Student: The target is cytochrome c oxidase assembly factor 6 from Sordariomycetes: MALLGLFKSEDEKRADELRQGTAVPKRAERQRCWDSRDKYFACLDKAGIIDALKDDKAAAKACKSESNEFEQNCAAQWVTHFKKYRLANYQKEQRLKALEAQGAVKMDSQVNFK

The starting binder is a nanobody: AVQLQASGGGFVQPGGSLRLSCAASGFIFSINGMGWFRQAPGKEREFVSYIPILVDFAYYEDSVKGRFTISRDNSKNTVYLQMNSLRAEDTATYYCAATGSPNPVFEPEEYDYWGQGTQVTVSS

In silico complex, binder last:
């Protein structure tokens, strides 16, 4: 039996540091963050939610458990980063699909980055 | 394949400034992030800074926070490292690197492409 409220485990102390953004994450800590992110994003995919920041109420309603785990395992800056990245990557893929549909080159080597 | 060309190194006095550039070419759609590493003689290559390509978040090694700023110009496929308040211990060969990983990454083995490096020497 652990004593009531007298000790934080090393894992609890480390999780607090990571959530506060005071520590550079180790490889295993990054992996837990990424795994929880992937579960959350899979839930958003099933719910048809692309922009989790703009549609935050819908995302929280559809994917509450997964969102909570994601936020528990990742610094807040990283949570925001990944949500923004998911939207930006979706928009990039839509632009590439549109270019391919218009008969643009089938190799990316001739697509300009602007 | 992706090619990275780093430039902007040189000699500077303590307290001075330099701006490094890293231009990317080739299959640059495969790049999701770029970073800077440095290696002083007799030491391991160490992380300096990282920036994702699609979003504006920057990550820094603790000893350079507040002095170095990473940025990018996507119209030029170029990442910059503005180095201010330079110290003798910043003397190193600086390498830019790029990763296909969608994740922020901080160790050399997590990067797929490397530039040749540019020398930064801070001396009176």
């Amino acid at each position: 039996m652990a004593l009531l409220g007298l000790f934080k485990s090393e894992d609890e102390k480390r999780a607090d540091e990571l959530r506060q953004g005071t520590a550079v994450p180790k490889r295993a800590e990054r992996q837990r963050c990424w795994d929880s992110r992937d579960k959350y994003f899979a839930c958003l995919d099933k719910a048809g939610i692309i922009d989790a920041l703009k549609d935050d109420k819908a995302a929280a309603k559809a994917c509450k458990s997964e969102s909570n785990e994601f936020e528990q395992n990742c610094a807040a800056q990283w949570v925001t980063h990944f949500k923004k990245y998911r939207l930006a990557n979706y928009q990039k893929e839509q632009r590439l699909k549109a270019l391919e549909a218009q008969g643009a080159v089938k190799m990316d080597s001739q697509v300009n980055f602007k | 394949a992706v090619q990275l060309q780093a430039s902007g190194g040189g000699f500077v006095q303590p307290g001075g400034s330099l701006r490094l550039s890293c231009a990317a070419s080739g299959f640059i759609f495969s790049i999701n992030g770029m970073g800077w590493f440095r290696q002083a003689p007799g030491k391991e290559r160490e992380f300096v800074s990282y920036i994702p390509i699609l979003v504006d978040f920057a990550y820094y090694e603790d000893s350079v926070k507040g002095r170095f700023t990473i940025s990018r110009d996507n119209s030029k496929n170029t990442v910059y490292l503005q180095m201010n308040s330079l110290r003798a211990e910043d003397t190193a060969t600086y390498y830019c690197a790029a990763t296909g990983s969608p994740n922020p990454v901080f160790e050399p083995e997590e990067y797929d492409y490397w530039g040749q490096g540019t020398q930064v020497t801070v001396s009176s």

How does it sit?

Tutor: Every structure and effect on binding here is computed, not measured. Numbering runs sequentially along each chain, without an antibody scheme. The binder's CDR3 loop lies against the target's helical Trp34, Trp78, Phe82 and Tyr85, with polar links to Arg30 and Arg37. CDR2 covers target residues from Gln77 to Tyr85, while CDR1 reaches Lys92 and the target's tail around Phe113.

Student: What does isoleucine in place of Phe29 do in CDR1?

Tutor: The predicted effect is negative. Phe29 rests against the target's Lys92 and Val111, with a backbone hydrogen bond to Lys92. The variant cannot be placed reliably, so the cause is uncertain. The starting design remains the current lead.

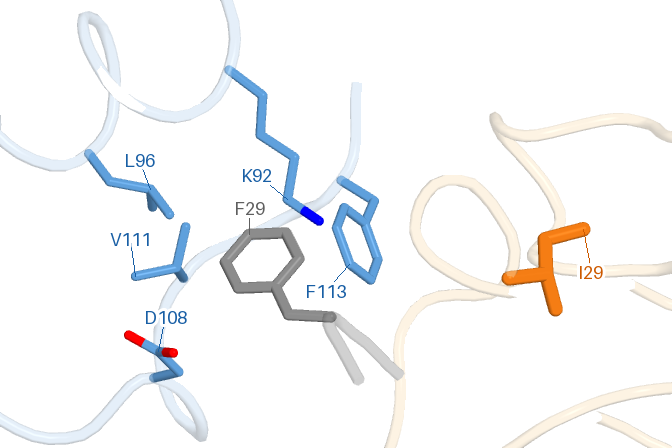
Isoleucine in place of Phe29, overlaid on the earlier pose, with the old side chain gray, the new orange, and target residues including Lys92 and Val111 blue. Only one of the repeated predictions is pictured each time, with dashes for its possible hydrogen bonds; the discussion ignores those that don't recur across predictions.

Student: And methionine in place of Asn103, in CDR3?

Tutor: It ranks lower. Asn103 touches the target's Trp34 and hydrogen-bonds to Arg37. Methionine lacks the amide oxygen that suits an arginine partner, which may matter, though there is no dependable pose to check.

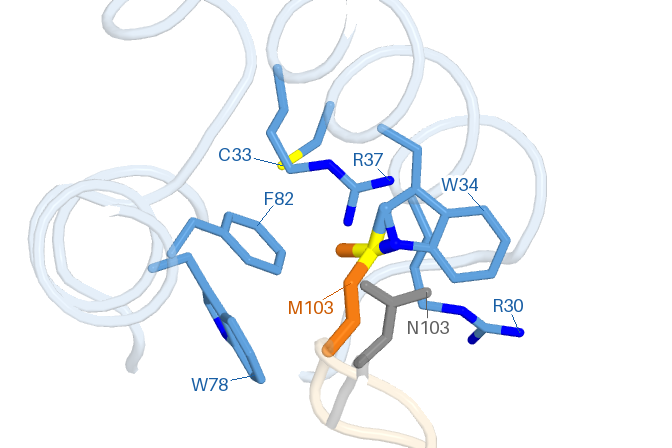
Methionine in place of Asn103, near target Trp34 and Arg37.

Student: What about glutamate in place of Asn32, with aspartate in place of Glu109?

Tutor: This pair scores above the start and becomes the current lead. In CDR3, Glu109 has no stable partner, whereas the shorter aspartate forms a salt bridge with the target's Arg27. In CDR1, Asn32 leans on target Tyr85, which glutamate only grazes. The binder's Phe47 also gains contact with target Val24. The bridge is a plausible reason, but neither swap is tested alone.

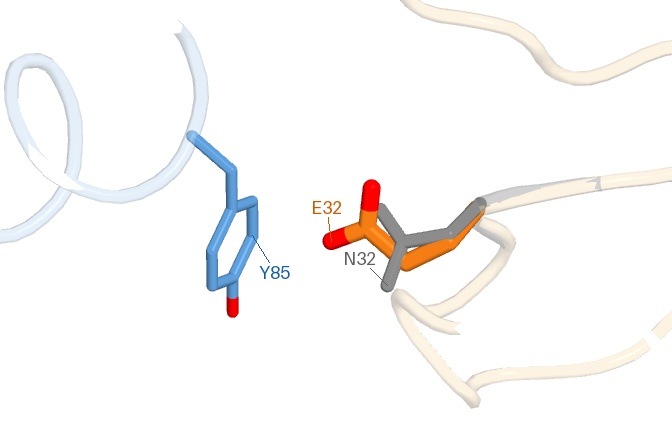
Glutamate in place of Asn32 beside target Tyr85, with the old binder overlaid on the new pose.

Student: How do serine in place of Leu54 and leucine in place of Tyr59 fare in CDR2?

Tutor: The design is less likely to bind, by the model. Leu54 only skims the target here, but Tyr59 nestles among its Gly21, Ala23, Val24 and Pro25 and hydrogen-bonds to Trp78. Losing that ring and hydroxyl could be costly, although the variant has no trustworthy pose.

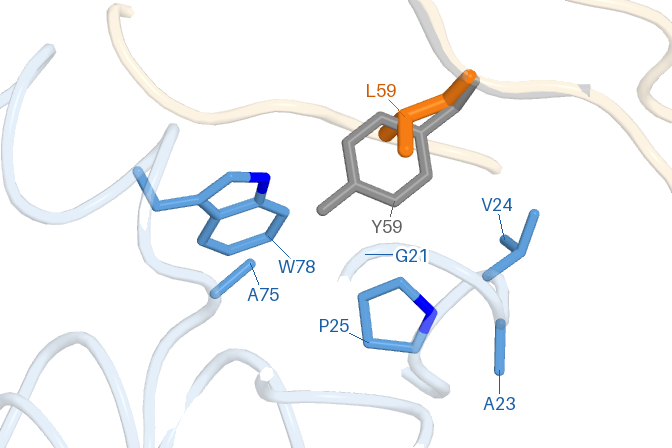
Leucine in place of Tyr59, overlaid on the earlier pose near target Val24, Pro25 and Trp78.

Student: And tryptophan in place of Tyr59?

Tutor: It ranks about level, so tyrosine stays. Tryptophan meets the target's Trp78 and His81 but gives up the loop contacts and hydrogen bond. The binder shifts, and its Glu32 gains a hydrogen bond to target Tyr85, so gains may offset losses.

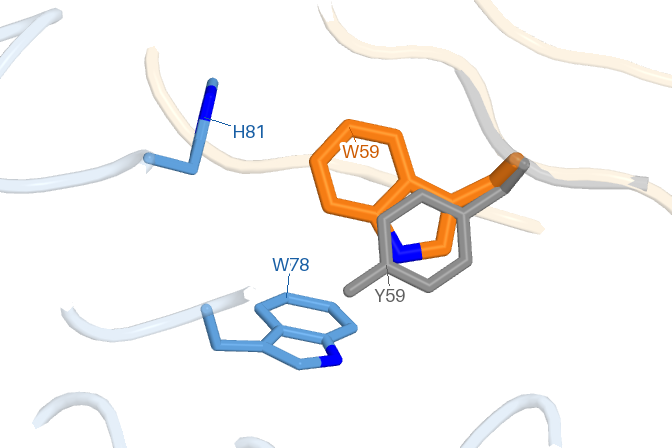
Tryptophan in place of Tyr59 by target Trp78 and His81, with the old binder overlaid on the new pose.

Student: What happens with tryptophan in place of Asn103?

Tutor: It scores below the current lead. The ring presses against the target's Trp34, Arg37 and Phe82, but the hydrogen bond to Arg37 disappears, and the shifted binder loses contacts with target Val24 and Pro25. Taken with methionine, this suggests the site prefers a small polar side chain.

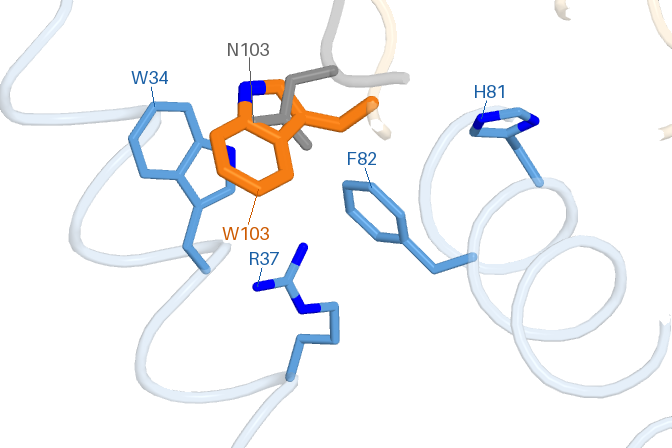
Tryptophan in place of Asn103, among target Trp34, Arg37 and Phe82.

Student: Suppose a trial puts tyrosine in place of Phe57 and isoleucine in place of Pro104?

Tutor: The predicted effect is neutral, and neither is kept. In CDR2, position 57 retains the target's Gln77 and trades Trp78 for His81. In CDR3, isoleucine keeps proline's contacts with target Trp78 and Phe82 and adds His81. The pose moves, with gains and losses elsewhere that may cancel.

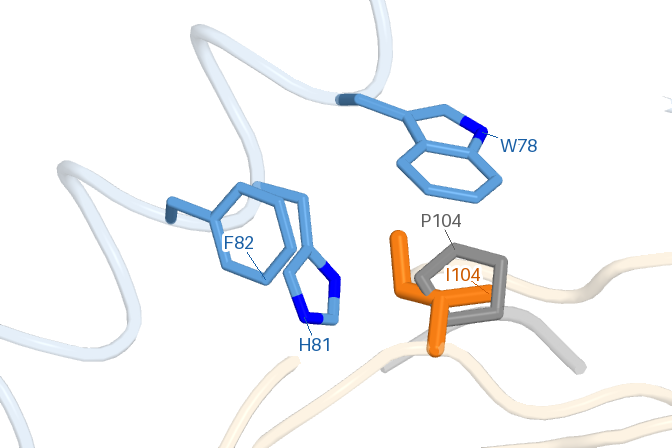
Isoleucine in place of Pro104, with target Trp78, His81 and Phe82.

Student: What of leucine in place of Pro102, plus alanine in place of Pro104?

Tutor: Together they rank lower. Leucine still meets the target's Tyr85 but loses the backbone hydrogen bond to His81, while alanine keeps target Trp78 and loses Phe82. The binder shifts, and removing two prolines may also loosen CDR3.

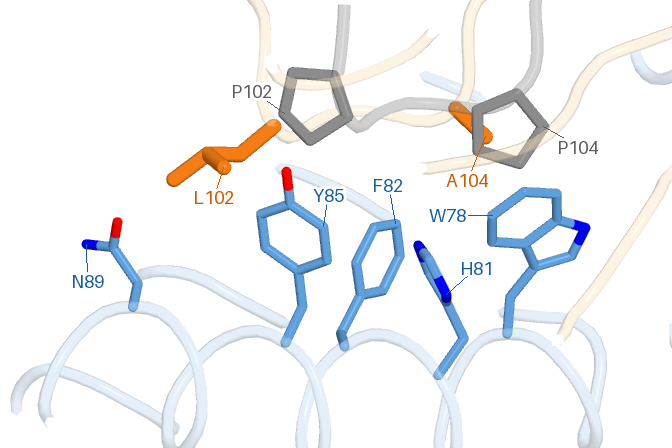
Leucine in place of Pro102 and alanine in place of Pro104, near target Trp78, His81, Phe82 and Tyr85.

Student: And asparagine in place of Pro52, in CDR2?

Tutor: The predicted effect is strongly positive, making this the current lead. Proline has no lasting contact, whereas asparagine sits against the target's His81. The binder resettles: its Glu32 hydrogen-bonds to target Tyr85, and its Leu54 reaches target Ala88 and Asn89. Some contacts go, including Tyr59's hydrogen bond to target Trp78. Freeing the backbone from proline's ring may let CDR2 fit the helix better.

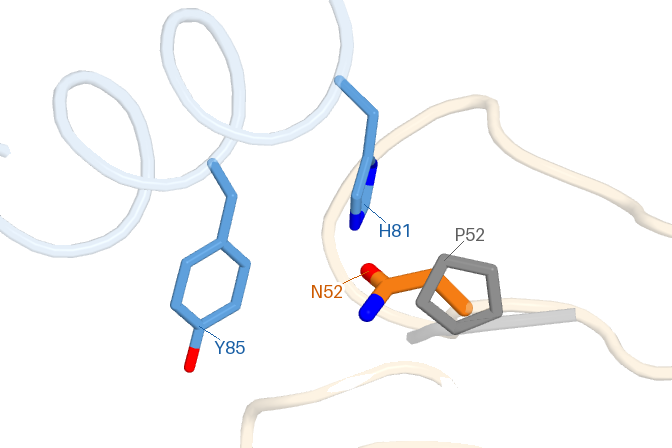
Asparagine in place of Pro52 near target His81 and Tyr85, with the old binder overlaid on the new pose.

Student: How about tyrosine in place of Leu54 and valine in place of Phe106?

Tutor: That design ranks far lower. Leu54 fits against the target's Tyr85, Ala88 and Asn89, while tyrosine merely brushes Lys92 and Phe113. In CDR3, Phe106 spans target Val24, Pro25, Arg30 and Trp78, and valine loses Pro25 and Trp78. One replacement may be too bulky and the other too short, but their effects cannot be separated.

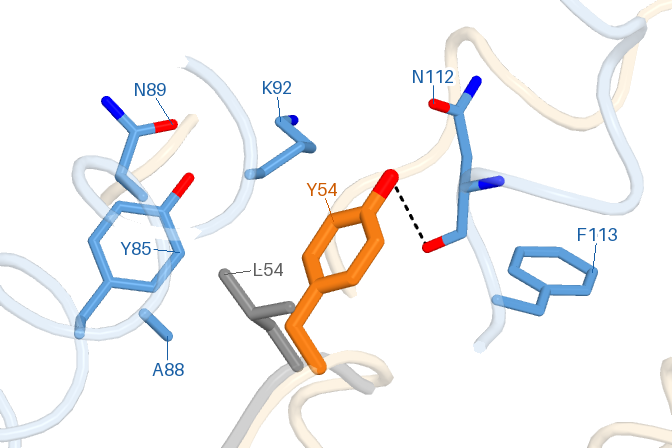
Tyrosine in place of Leu54, near target Tyr85, Ala88, Asn89 and Lys92.

Student: What comes of tyrosine in place of Phe29 with serine in place of Pro102?

Tutor: The ranking is essentially unchanged, and the current lead stands. Phe29 has no settled contact by now, and tyrosine finds the target's Gln110 without evident benefit. Serine touches target Tyr85, as proline does.

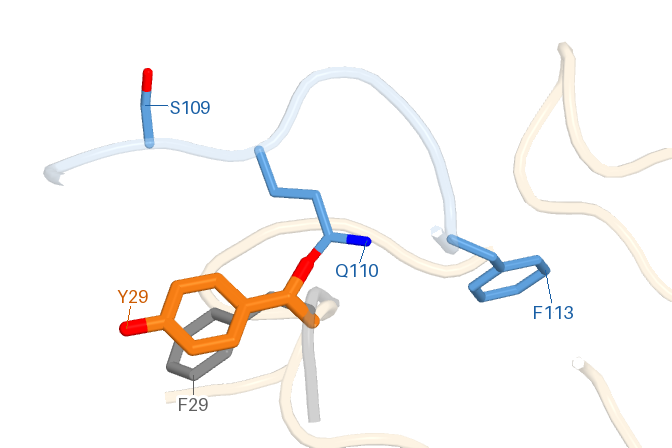
Tyrosine in place of Phe29, near target Gln110 and Phe113.

Student: And tyrosine in place of Phe106?

Tutor: By the model, it is less likely to bind. The ring keeps the same partners, but the binder's Phe47 and Tyr59 lose target Val24, and Tyr59 loses a hydrogen bond to the backbone of target Ala23. Perhaps the added hydroxyl disturbs this largely nonpolar corner.

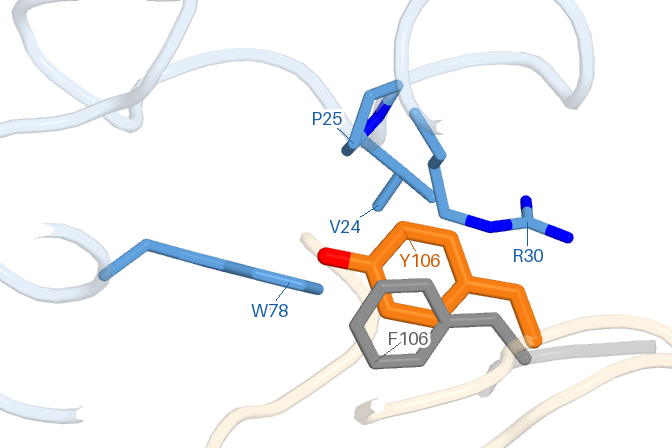
Tyrosine in place of Phe106, among target Val24, Pro25, Arg30 and Trp78.

Student: What about asparagine in place of Tyr59 and tryptophan in place of Asp109?

Tutor: The pair scores far below the current lead. Tyr59's broad contact with the target's loop, Gln77 and Trp78 dwindles to a faint touch on Trp78. Tryptophan cannot replace aspartate's salt bridge to target Arg27, and the binder's Glu110 loses its own bridge there. Lost aromatic surface and lost charge pairing may both contribute.

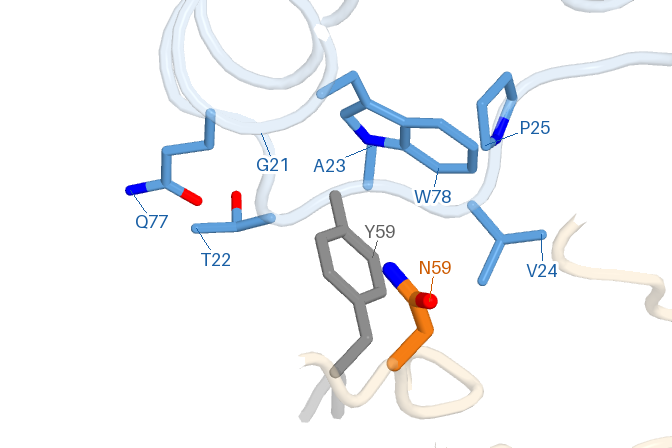
Asparagine in place of Tyr59, near target Ala23, Val24, Pro25 and Trp78.

Student: And serine in place of Phe29, with alanine in place of Pro108?

Tutor: They score about even with the current lead and are not retained. Neither original residue holds the target steadily. Serine just grazes its Asp108 and Val111, and alanine in CDR3 finds no partner. Position 29 seems more tolerant here than in the starting pose.

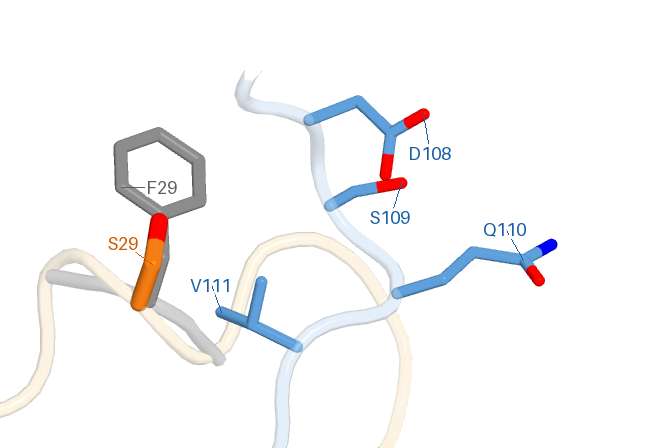
Serine in place of Phe29, near target Asp108 and Val111.

Student: How does a trial with glutamate in place of Ile53 and alanine in place of Glu110 turn out?

Tutor: Its predicted effect is negative. In CDR2, Ile53 lies against the target's Phe113, and in CDR3, Glu110 forms salt bridges with target Arg27 and Arg30. Neither replacement keeps a stable contact, and the pose moves. The binder's Glu107 picks up Arg30, apparently without making up the difference.

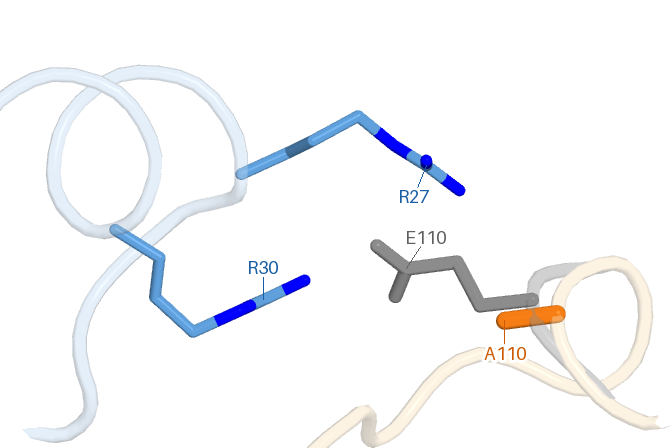
Alanine in place of Glu110, with target Arg27 and Arg30.

Student: What does valine in place of Ile28 do in CDR1?

Tutor: It ranks about the same, so isoleucine stays. Ile28 touches the target's Val111, Asn112 and Phe113, while the shorter valine has no consistent contact. This particular hold on the tail may contribute little.

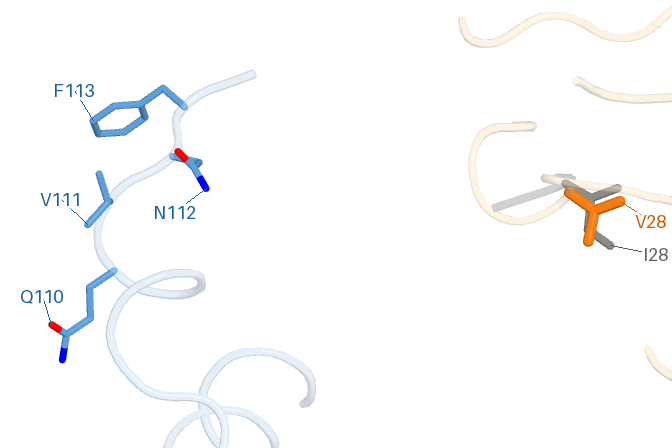
Valine in place of Ile28, near target Val111, Asn112 and Phe113.

Student: And aspartate in place of Gly100, with leucine in place of Phe106?

Tutor: This CDR3 pair ranks higher and becomes the current lead. Position 100 has no steady partner before or after. Leucine keeps the target's Pro25, Arg30 and Trp78 but releases Val24. Elsewhere, the binder's Glu107 gains a salt bridge to target Arg27, while Phe47 and Tyr59 lose links to the target's loop. These contacts do not clearly explain the gain, and neither swap can take sole credit.

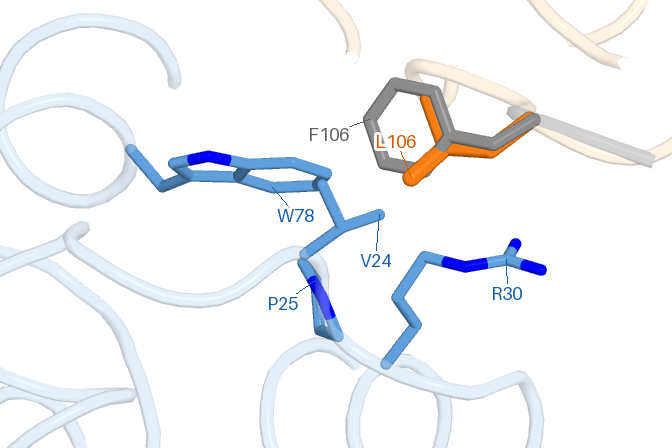
Leucine in place of Phe106, among target Val24, Pro25, Arg30 and Trp78.

Student: What about isoleucine in place of Leu54 and glycine in place of Leu106?

Tutor: The model makes this design far less likely to bind. Isoleucine keeps the target's Tyr85 and reaches Lys114, but loses Ala88 and Asn89. Glycine gives up target Pro25 and Trp78 and scarcely reaches Arg30. An emptied hydrophobic site, a floppier CDR3 or the altered branching at 54 could each contribute.

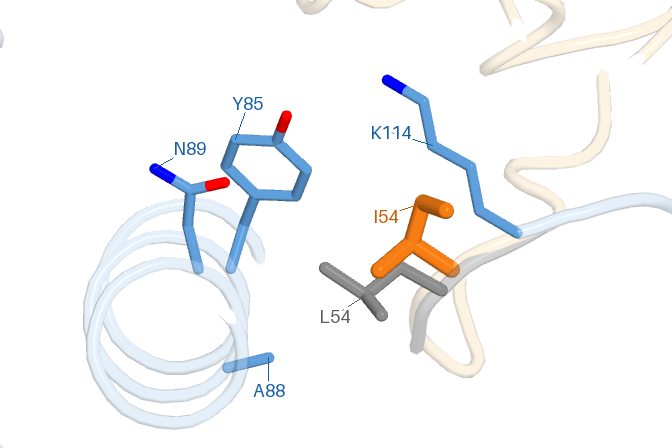
Isoleucine in place of Leu54, near target Tyr85, Ala88, Asn89 and Lys114.

Student: Which design comes out best overall?

Tutor: The one carrying Glu32, Asn52, Asp100, Leu106 and Asp109. It ranks far higher than the start, with a confidently predicted interface: AVQLQASGGGFVQPGGSLRLSCAASGFIFSIEGMGWFRQAPGKEREFVSYINILVDFAYYEDSVKGRFTISRDNSKNTVYLQMNSLRAEDTATYYCAATDSPNPVLEPDEYDYWGQGTQVTVSS

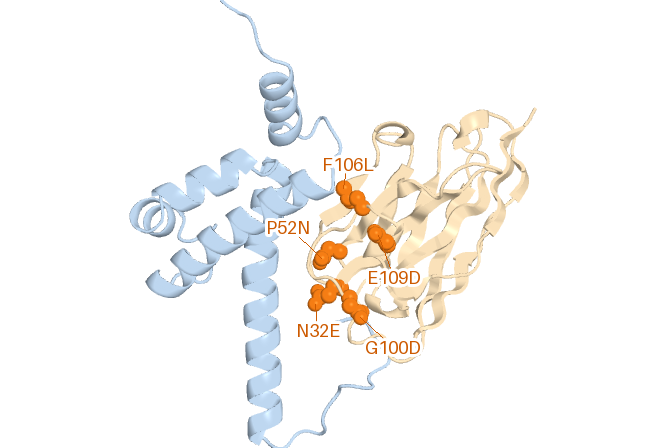
The whole final complex, with the target pale blue, the binder pale orange, and side chains that differ from the start as orange spheres.

Student: So what does this target want from a binder?

Tutor: The predictions favor nonpolar packing on its aromatic helix, with acidic partners for its arginines. On the binder, that means Glu107, Asp109 and Glu110 facing target Arg27, with Glu110 also reaching Arg30, and a small polar Asn103 for target Arg37. Around target Trp78, they favor aromatic rings at binder positions 57 and 59, proline or isoleucine at 104, and leucine or phenylalanine at 106. The binder's Asn52, against target His81, is the clearest single gain, and comes with Glu32 and Leu54 engaging target Tyr85. Binder positions 28, 29 and 108 look more forgiving in that pose.

The predictions disfavor large hydrophobic residues at 103 and tyrosine at 106. On evidence from paired swaps only, they also argue against shrinking 106 to valine or glycine, replacing Leu54, removing the ring at 59, dropping both Pro102 and Pro104, or losing the acids at 109 and 110.